User: The target is NADPH azoreductase from Bacteroidota.

Target sequence: MKVLAFAGSNSRQSINKSLLKYALSLAEGIEIEWIDLNDYEMPIYSVERNQEGGIPAQAVDFKRKLDAADAIACSLAEHNGAFSTAFKNLYDWTSRIDMNIFGQKPMLLMSTSPGQRGGASVLNLAAETFPWFGANIIAKYSLPNFGQSFDLTKGAIIDTEADRQLREQVTLWRKALVQSADQA

Starting minibinder sequence: SKEEKLKKFERKFKKFERNFKGSIEILARMAPFMDEEEVKESLEAILKYYFEEAKELKKELEKILS

Computed backbone of the complex, before any changes:
Amino acid sequence: MKVLAFAGSNSRQSINKSLLKYALSLAEGIEIEWIDLNDYEMPIYSVERNQEGGIPAQAVDFKRKLDAADAIACSLAEHNGAFSTAFKNLYDWTSRIDMNIFGQKPMLLMSTSPGQRGGASVLNLAAETFPWFGANIIAKYSLPNFGQSFDLTKGAIIDTEADRQLREQVTLWRKALVQSADQA
Amino acid sequence: SKEEKLKKFERKFKKFERNFKGSIEILARMAPFMDEEEVKESLEAILKYYFEEAKELKKELEKILS
Repeated sequence: MKVLAFAGSNSRQSINKSLLKYALSLAEGIEIEWIDLNDYEMPIYSVERNQEGGIPAQAVDFKRKLDAADAIACSLAEHNGAFSTAFKNLYDWTSRIDMNIFGQKPMLLMSTSPGQRGGASVLNLAAETFPWFGANIIAKYSLPNFGQSFDLTKGAIIDTEADRQLREQVTLWRKALVQSADQA
Repeated sequence: SKEEKLKKFERKFKKFERNFKGSIEILARMAPFMDEEEVKESLEAILKYYFEEAKELKKELEKILS
């Protein structure tokens, strides 16, 4: 079973990537394809760029990886209450290929932040809008107070209740992934 | 083995079918909220993308059978 995994950030020290790595370590029997949004730098989307130059190869590559995956796991950085610019640009270009960006693949959708909100605004924005673009959000998780909740040296959540909640969401998502793969 | 490659190809083809069907279904669901030109452009983009994917699948099958 192949999982496409990405942090919704182009930061090289993304706390969302740290959370996502830990979450995926809890799931057995998966093959993880990681992507780094730094490999998906392209001109900022505009109607004129699309009309004149067409869709960048990076967006086509992203769409192909989404289509090849059995499931999706992502953890979104929150920038000014919304998606990071890097993610939003890739998302916008990809939508011009096909509105069915996420292909009904079982999705683990996460966010974390240093503050008490845990990326709540970007997480809610994604939860409300990704289904319009073919997302099948099976599990959703927010990790507030990253610096206190997560130990970077251990690569793990150290807050017991936060860890229990993540394990519940990962279990839910993995069951859906296994069921979907058996139908394939 | 040839049989293993054909089984892997069949799974790939089933993913293609599900992806393409899903794309058409989402467009149909969204079409009432779009103007006619937007629907036409979206359909053309979807067909262009999946036509290229179908060509790649054809090449893969031919390679396995050769």

Reply: Every structure and outcome here is predicted, and none is measured.

User: Does the binder variant with E41Y and Y50H weaken or strengthen association with the target?

Reply: It is predicted to strengthen it, and becomes the parent. Both positions lie in helix 2. E41 only grazes target R96, whereas Y41 rests against it and hydrogen-bonds to its backbone and to target N50. H50 keeps the hydrogen bond Y50 makes to target D98, and binder L27 gains contact with target M99. Y41 makes the more visible change, but this variant cannot separate the mutations.

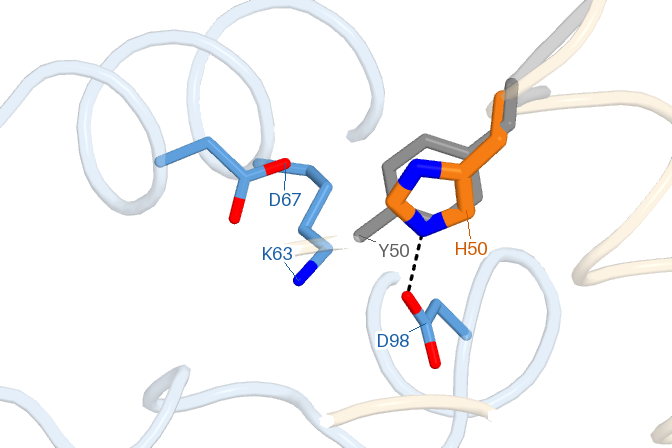
Y50H, with the old side chain gray, the new one orange, and target K63, D67 and D98 blue. Only one of the repeated predictions is pictured each time, with dashes for its possible hydrogen bonds; some don't hold up in repeat predictions, and the text doesn't count them.

User: How does binding shift, if at all, with Y41W and A45L?

Reply: It shifts sharply downward in the prediction, so the parent stays. W41 loses the tyrosine's contacts, perhaps because the bulkier ring fits poorly and lacks the hydroxyl. One turn along, L45 only brushes target R96 and I97, as alanine does. Binder E53 also stops packing against target R64.

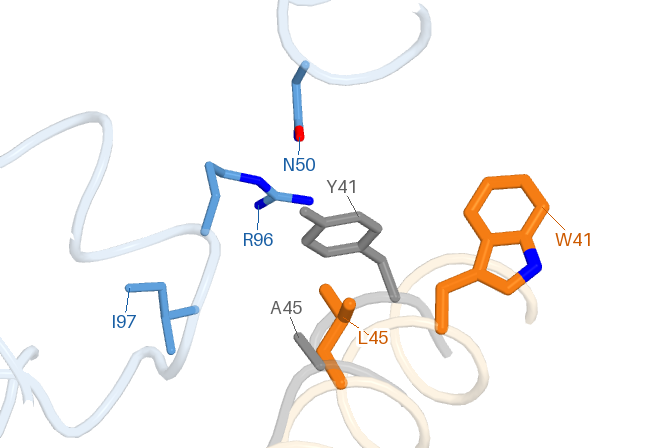
Y41W and A45L beside target N50, R96 and I97.

User: Will the target be bound less tightly after S42Q?

Reply: No, more tightly, as modelled, and this becomes the parent. S42 in helix 2 has no lasting target contact. The longer glutamine hydrogen-bonds to the backbone of target S95 and M99 and lies against M99, apparently spanning a gap that serine cannot. Binder S23 also settles against target N100.

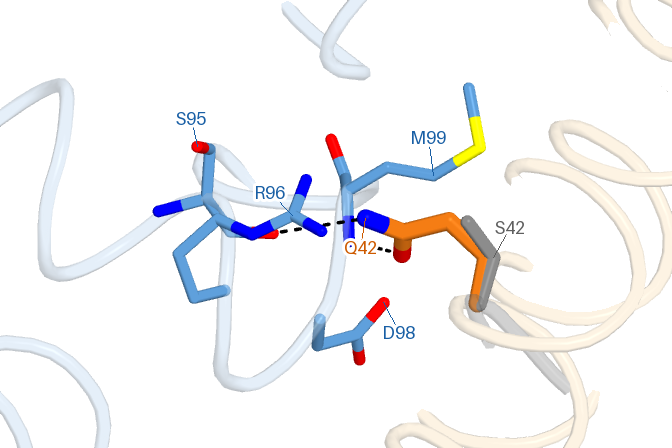
S42Q with target S95, R96, D98 and M99.

User: Explain briefly how F33M with A45S changes binding.

Reply: The pair leaves predicted binding about as is, and is not kept. In helix 1, neither F33 nor M33 steadily touches the target. S45 adds hydrogen bonds to the backbone of target R96 and I97, without evident benefit.

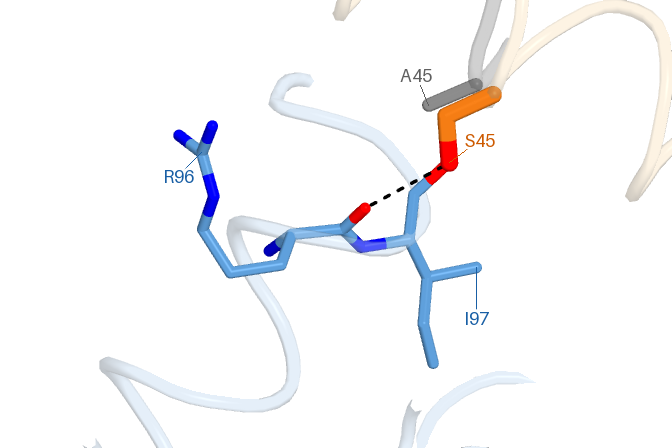
A45S beside target R96 and I97.

User: Does Y41V leave binding unchanged?

Reply: No, computed binding goes down, so Y41 stays. Valine loses the hydrogen bonds to target N50 and the R96 backbone, along with the packing against R96. This isolates the tyrosine's value, which probably comes from combining reach, a flat ring and a polar tip.

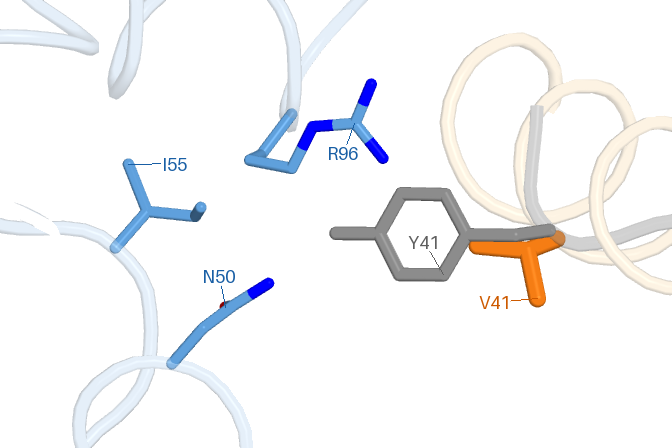
Y41V with target N50, I55 and R96.

User: What happens to affinity when M30F and M34L are introduced?

Reply: Predicted affinity holds roughly steady, and the parent stays. F30 in helix 1 touches target M99 and W132, and L34 in the loop touches target M99, just as the methionines do. This nonpolar patch seems to accept different hydrophobic shapes.

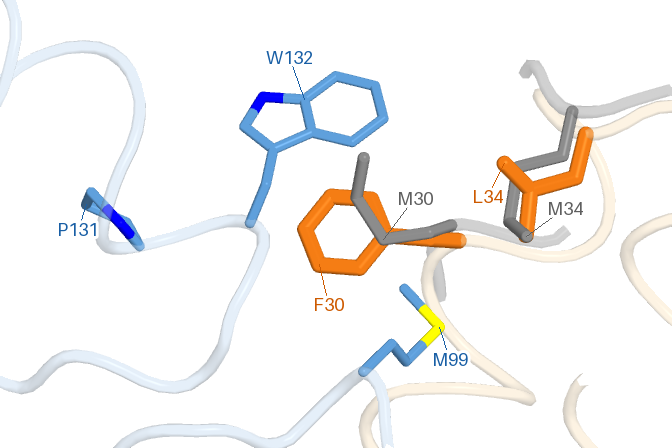
M30F and M34L near target M99, P131 and W132.

User: Does A45S alone weaken or strengthen the association?

Reply: It is predicted to do neither, so A45 remains. Serine again turns a glancing contact into hydrogen bonds with the backbone of target R96 and I97. These may only repay the cost of taking the polar groups out of water.

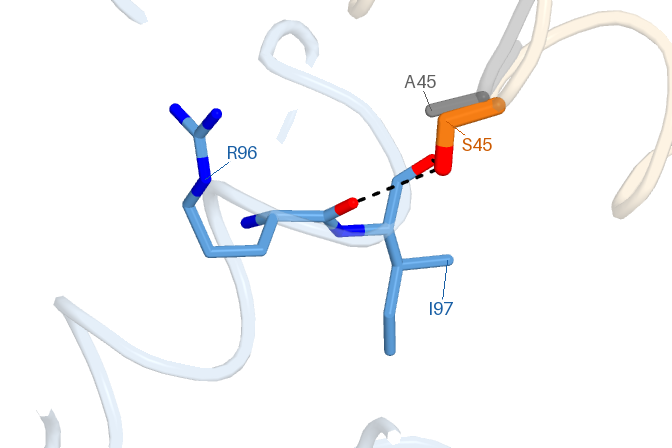
A45S with target R96 and I97.

User: Can you tell me how binding shifts, if at all, with K15T, Y41Q, A45F and E53N?

Reply: Modelled binding shifts far downward, and none is kept. In helix 1, T15 gives up lysine's salt bridge to target D70 and its packing and backbone hydrogen bond with target A68. In helix 2, Q41 loses the tyrosine's hydrogen bonds, and N53 loses the salt bridge and packing with target R64. F45 gains contact with target R96, but binder E38 loses its salt bridge there. The lost polar contacts probably outweigh the new packing, though no single mutation can be blamed.

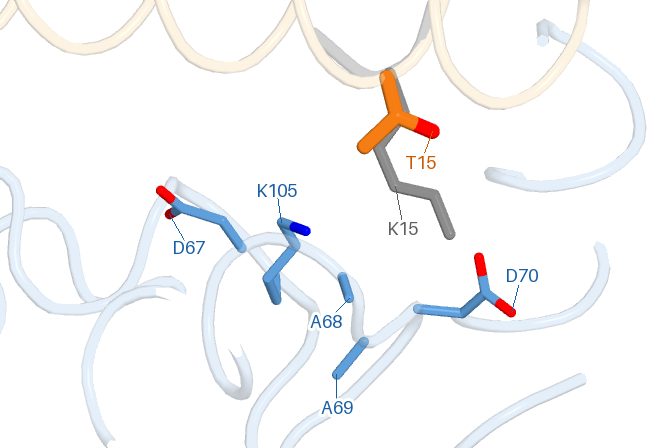
K15T with target D67, A68, A69, D70 and K105.

User: Will the target be bound less tightly after R18Y, G22Y, I46H and E56W?

Reply: Yes, much less tightly in the prediction, so the parent stands. In helix 1, Y18 and Y22 lean on target K105 and Q104 respectively, replacing marginal contacts. In helix 2, H46 keeps isoleucine's contact with target D98 and adds hydrogen bonds to D98 and the M99 backbone, while W56 merely skims target R64. However, binder N19 loses its hydrogen bond to target K105, and binder S23 loses its hold on target N100. The new contacts may displace more valuable ones.

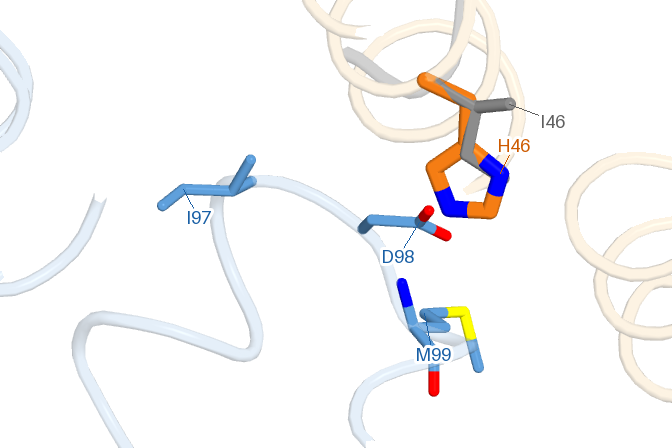
I46H beside target I97, D98 and M99.

User: How does E17L change binding?

Reply: It leaves expected binding essentially as is, and is not carried forward. Neither side chain at this helix 1 position engages the target, which likely explains why removing the charge matters little.

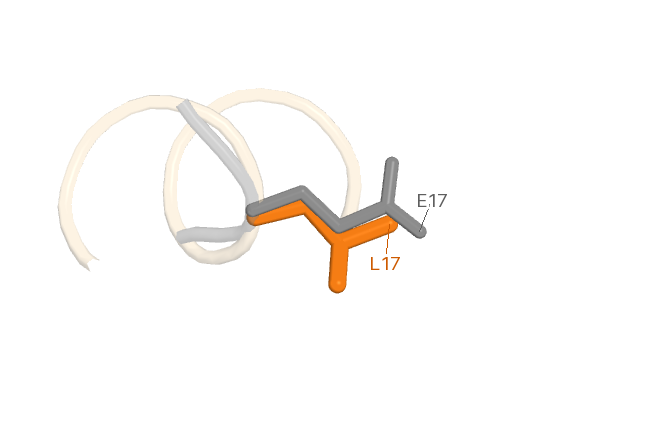
E17L, with no target residue close enough to draw.

User: Does E56F leave binding unchanged?

Reply: Yes, about unchanged as computed, so the parent stays. E56 has no stable target contact, while F56 lies against target R64. Aromatic rings can pair well with arginine, but this contact brings no clear gain.

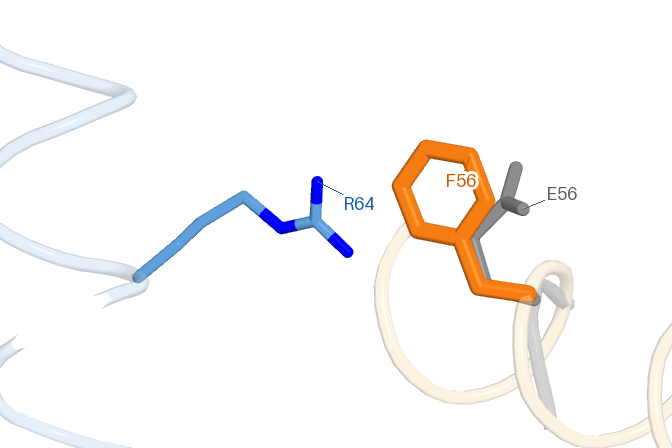
E56F beside target R64.

User: What happens to affinity with G22L?

Reply: Predicted affinity falls, so G22 stays. Glycine scarcely meets target N100 and Q104, whereas leucine presses against Q104. Binder K15, N19 and S23 lose contacts with target A68, K105 and N100 respectively. Binder R18 gains a hydrogen bond to the backbone of target G103 but approaches the like-charged K105. Bulk here seems to disturb how helix 1 sits.

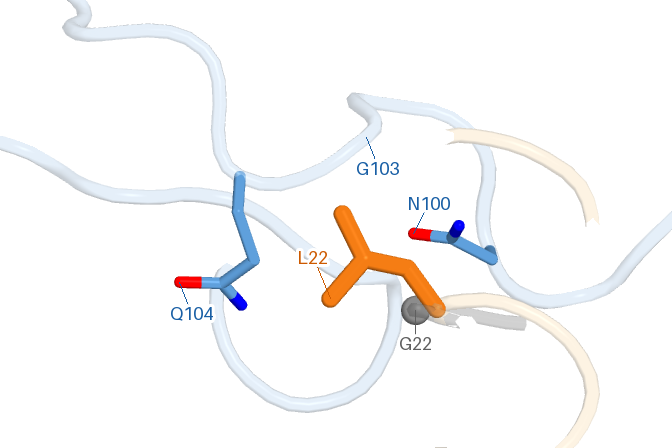
G22L with target N100, G103 and Q104.

User: Do N19E and S23N together weaken or strengthen the association?

Reply: They are predicted to weaken it greatly, and are dropped. In the parent, N19 hydrogen-bonds to target K105 and the D67 backbone, and S23 to target D98 and N100. The variant cannot be placed reliably on the target, so its contacts are unknown. Glutamate may be repelled by D67, and asparagine may crowd the serine's site.

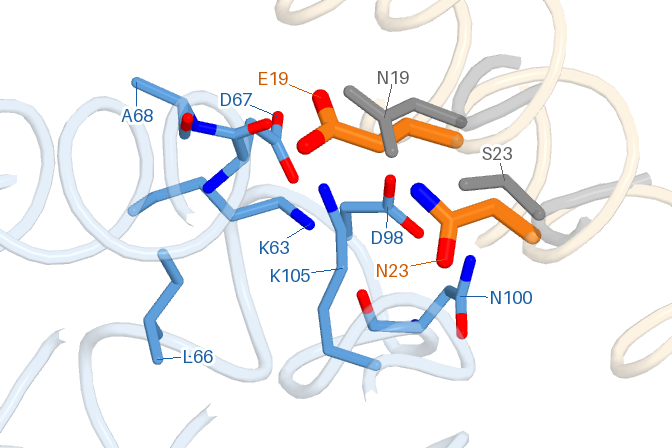
N19E and S23N laid onto the parent's pose, with target residues including D67, D98, N100 and K105.

User: How does binding shift, if at all, with I26K?

Reply: It hardly shifts in the prediction, and the parent is retained. I26 in helix 1 contacts target M99 and G134. Lysine instead lies along target N100 and W132 and hydrogen-bonds to the P131 backbone, while binder S23 and L27 lose packing against target N100 and M99. Gains and losses appear to cancel.

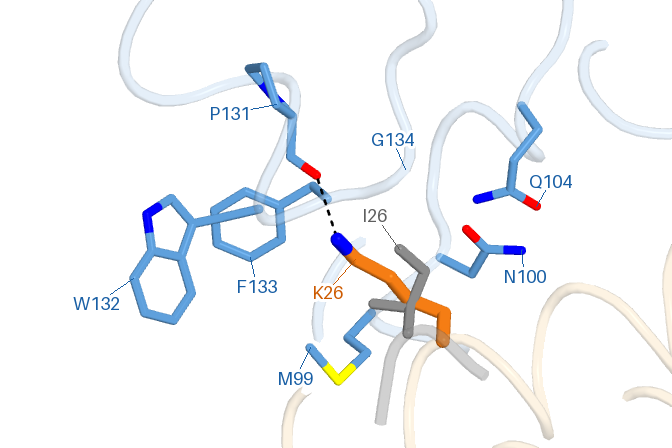
I26K among target M99, N100, P131, W132 and G134.

User: Will the target be bound less tightly after I26L, M30F, E53V and E56D?

Reply: No, more tightly by prediction, making this the parent. L26 keeps contact with target M99 and G134 and adds N100 and F133, while F30 retains the methionine's partners. V53 still touches target R64, and the salt bridge to it passes from binder E53 to D56. Broader packing with a preserved charge pair may explain the gain, but no mutation is isolated.

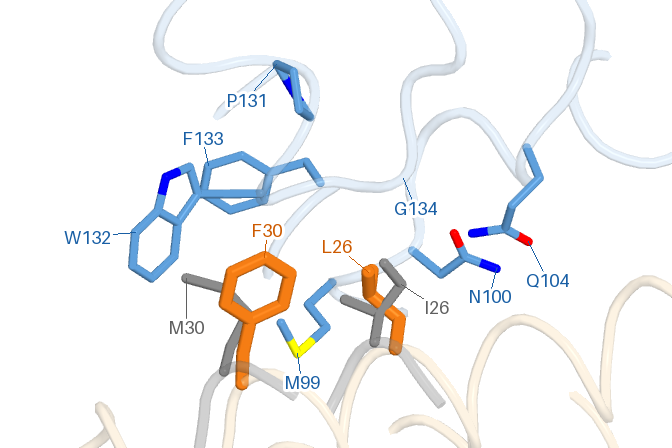
I26L and M30F among target M99, N100, W132, F133 and G134.

User: Which design is best overall?

Reply: This latest one, carrying I26L, M30F, E41Y, S42Q, Y50H, E53V and E56D. Its interface is confidently modelled, and its predicted binding is far better than the starting design's.

Final sequence: SKEEKLKKFERKFKKFERNFKGSIELLARFAPFMDEEEVKYQLEAILKYHFEVAKDLKKELEKILS

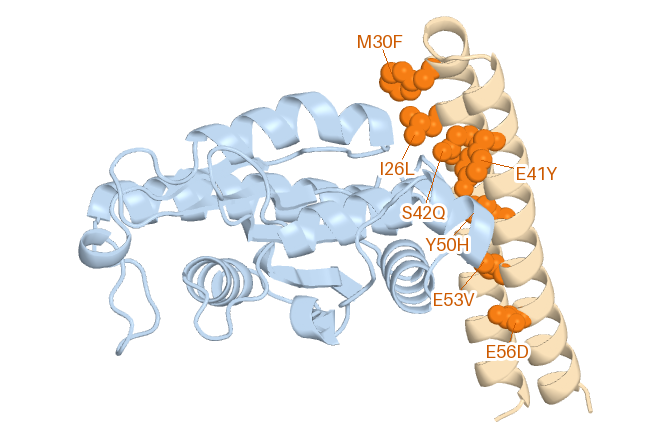
The final complex, with the target pale blue, the binder pale orange and side chains that differ from the start as orange spheres.

User: What does this target want from a binder?

Reply: In helix 2, the predictions favor long hydrogen-bonding side chains: Y41 reaching target N50 and R96, and Q42 reaching the backbone of target S95 and M99. Binder I46 and H50 meet target D98, while Y49, never varied, covers target K63, R64, D67 and I97. Hydrophobic residues at binder 26, 27, 30 and 34 suit the patch around target M99 and W132. The favored design also keeps compact polar N19 and S23, and pairs binder K15, E38 and D56 with the opposite charges of target D70, R96 and R64.

The predictions argue against replacing binder Y41, adding bulk at G22, or combining N19E with S23N. Extra contacts alone, as from S45 or F56, bring no clear predicted gain.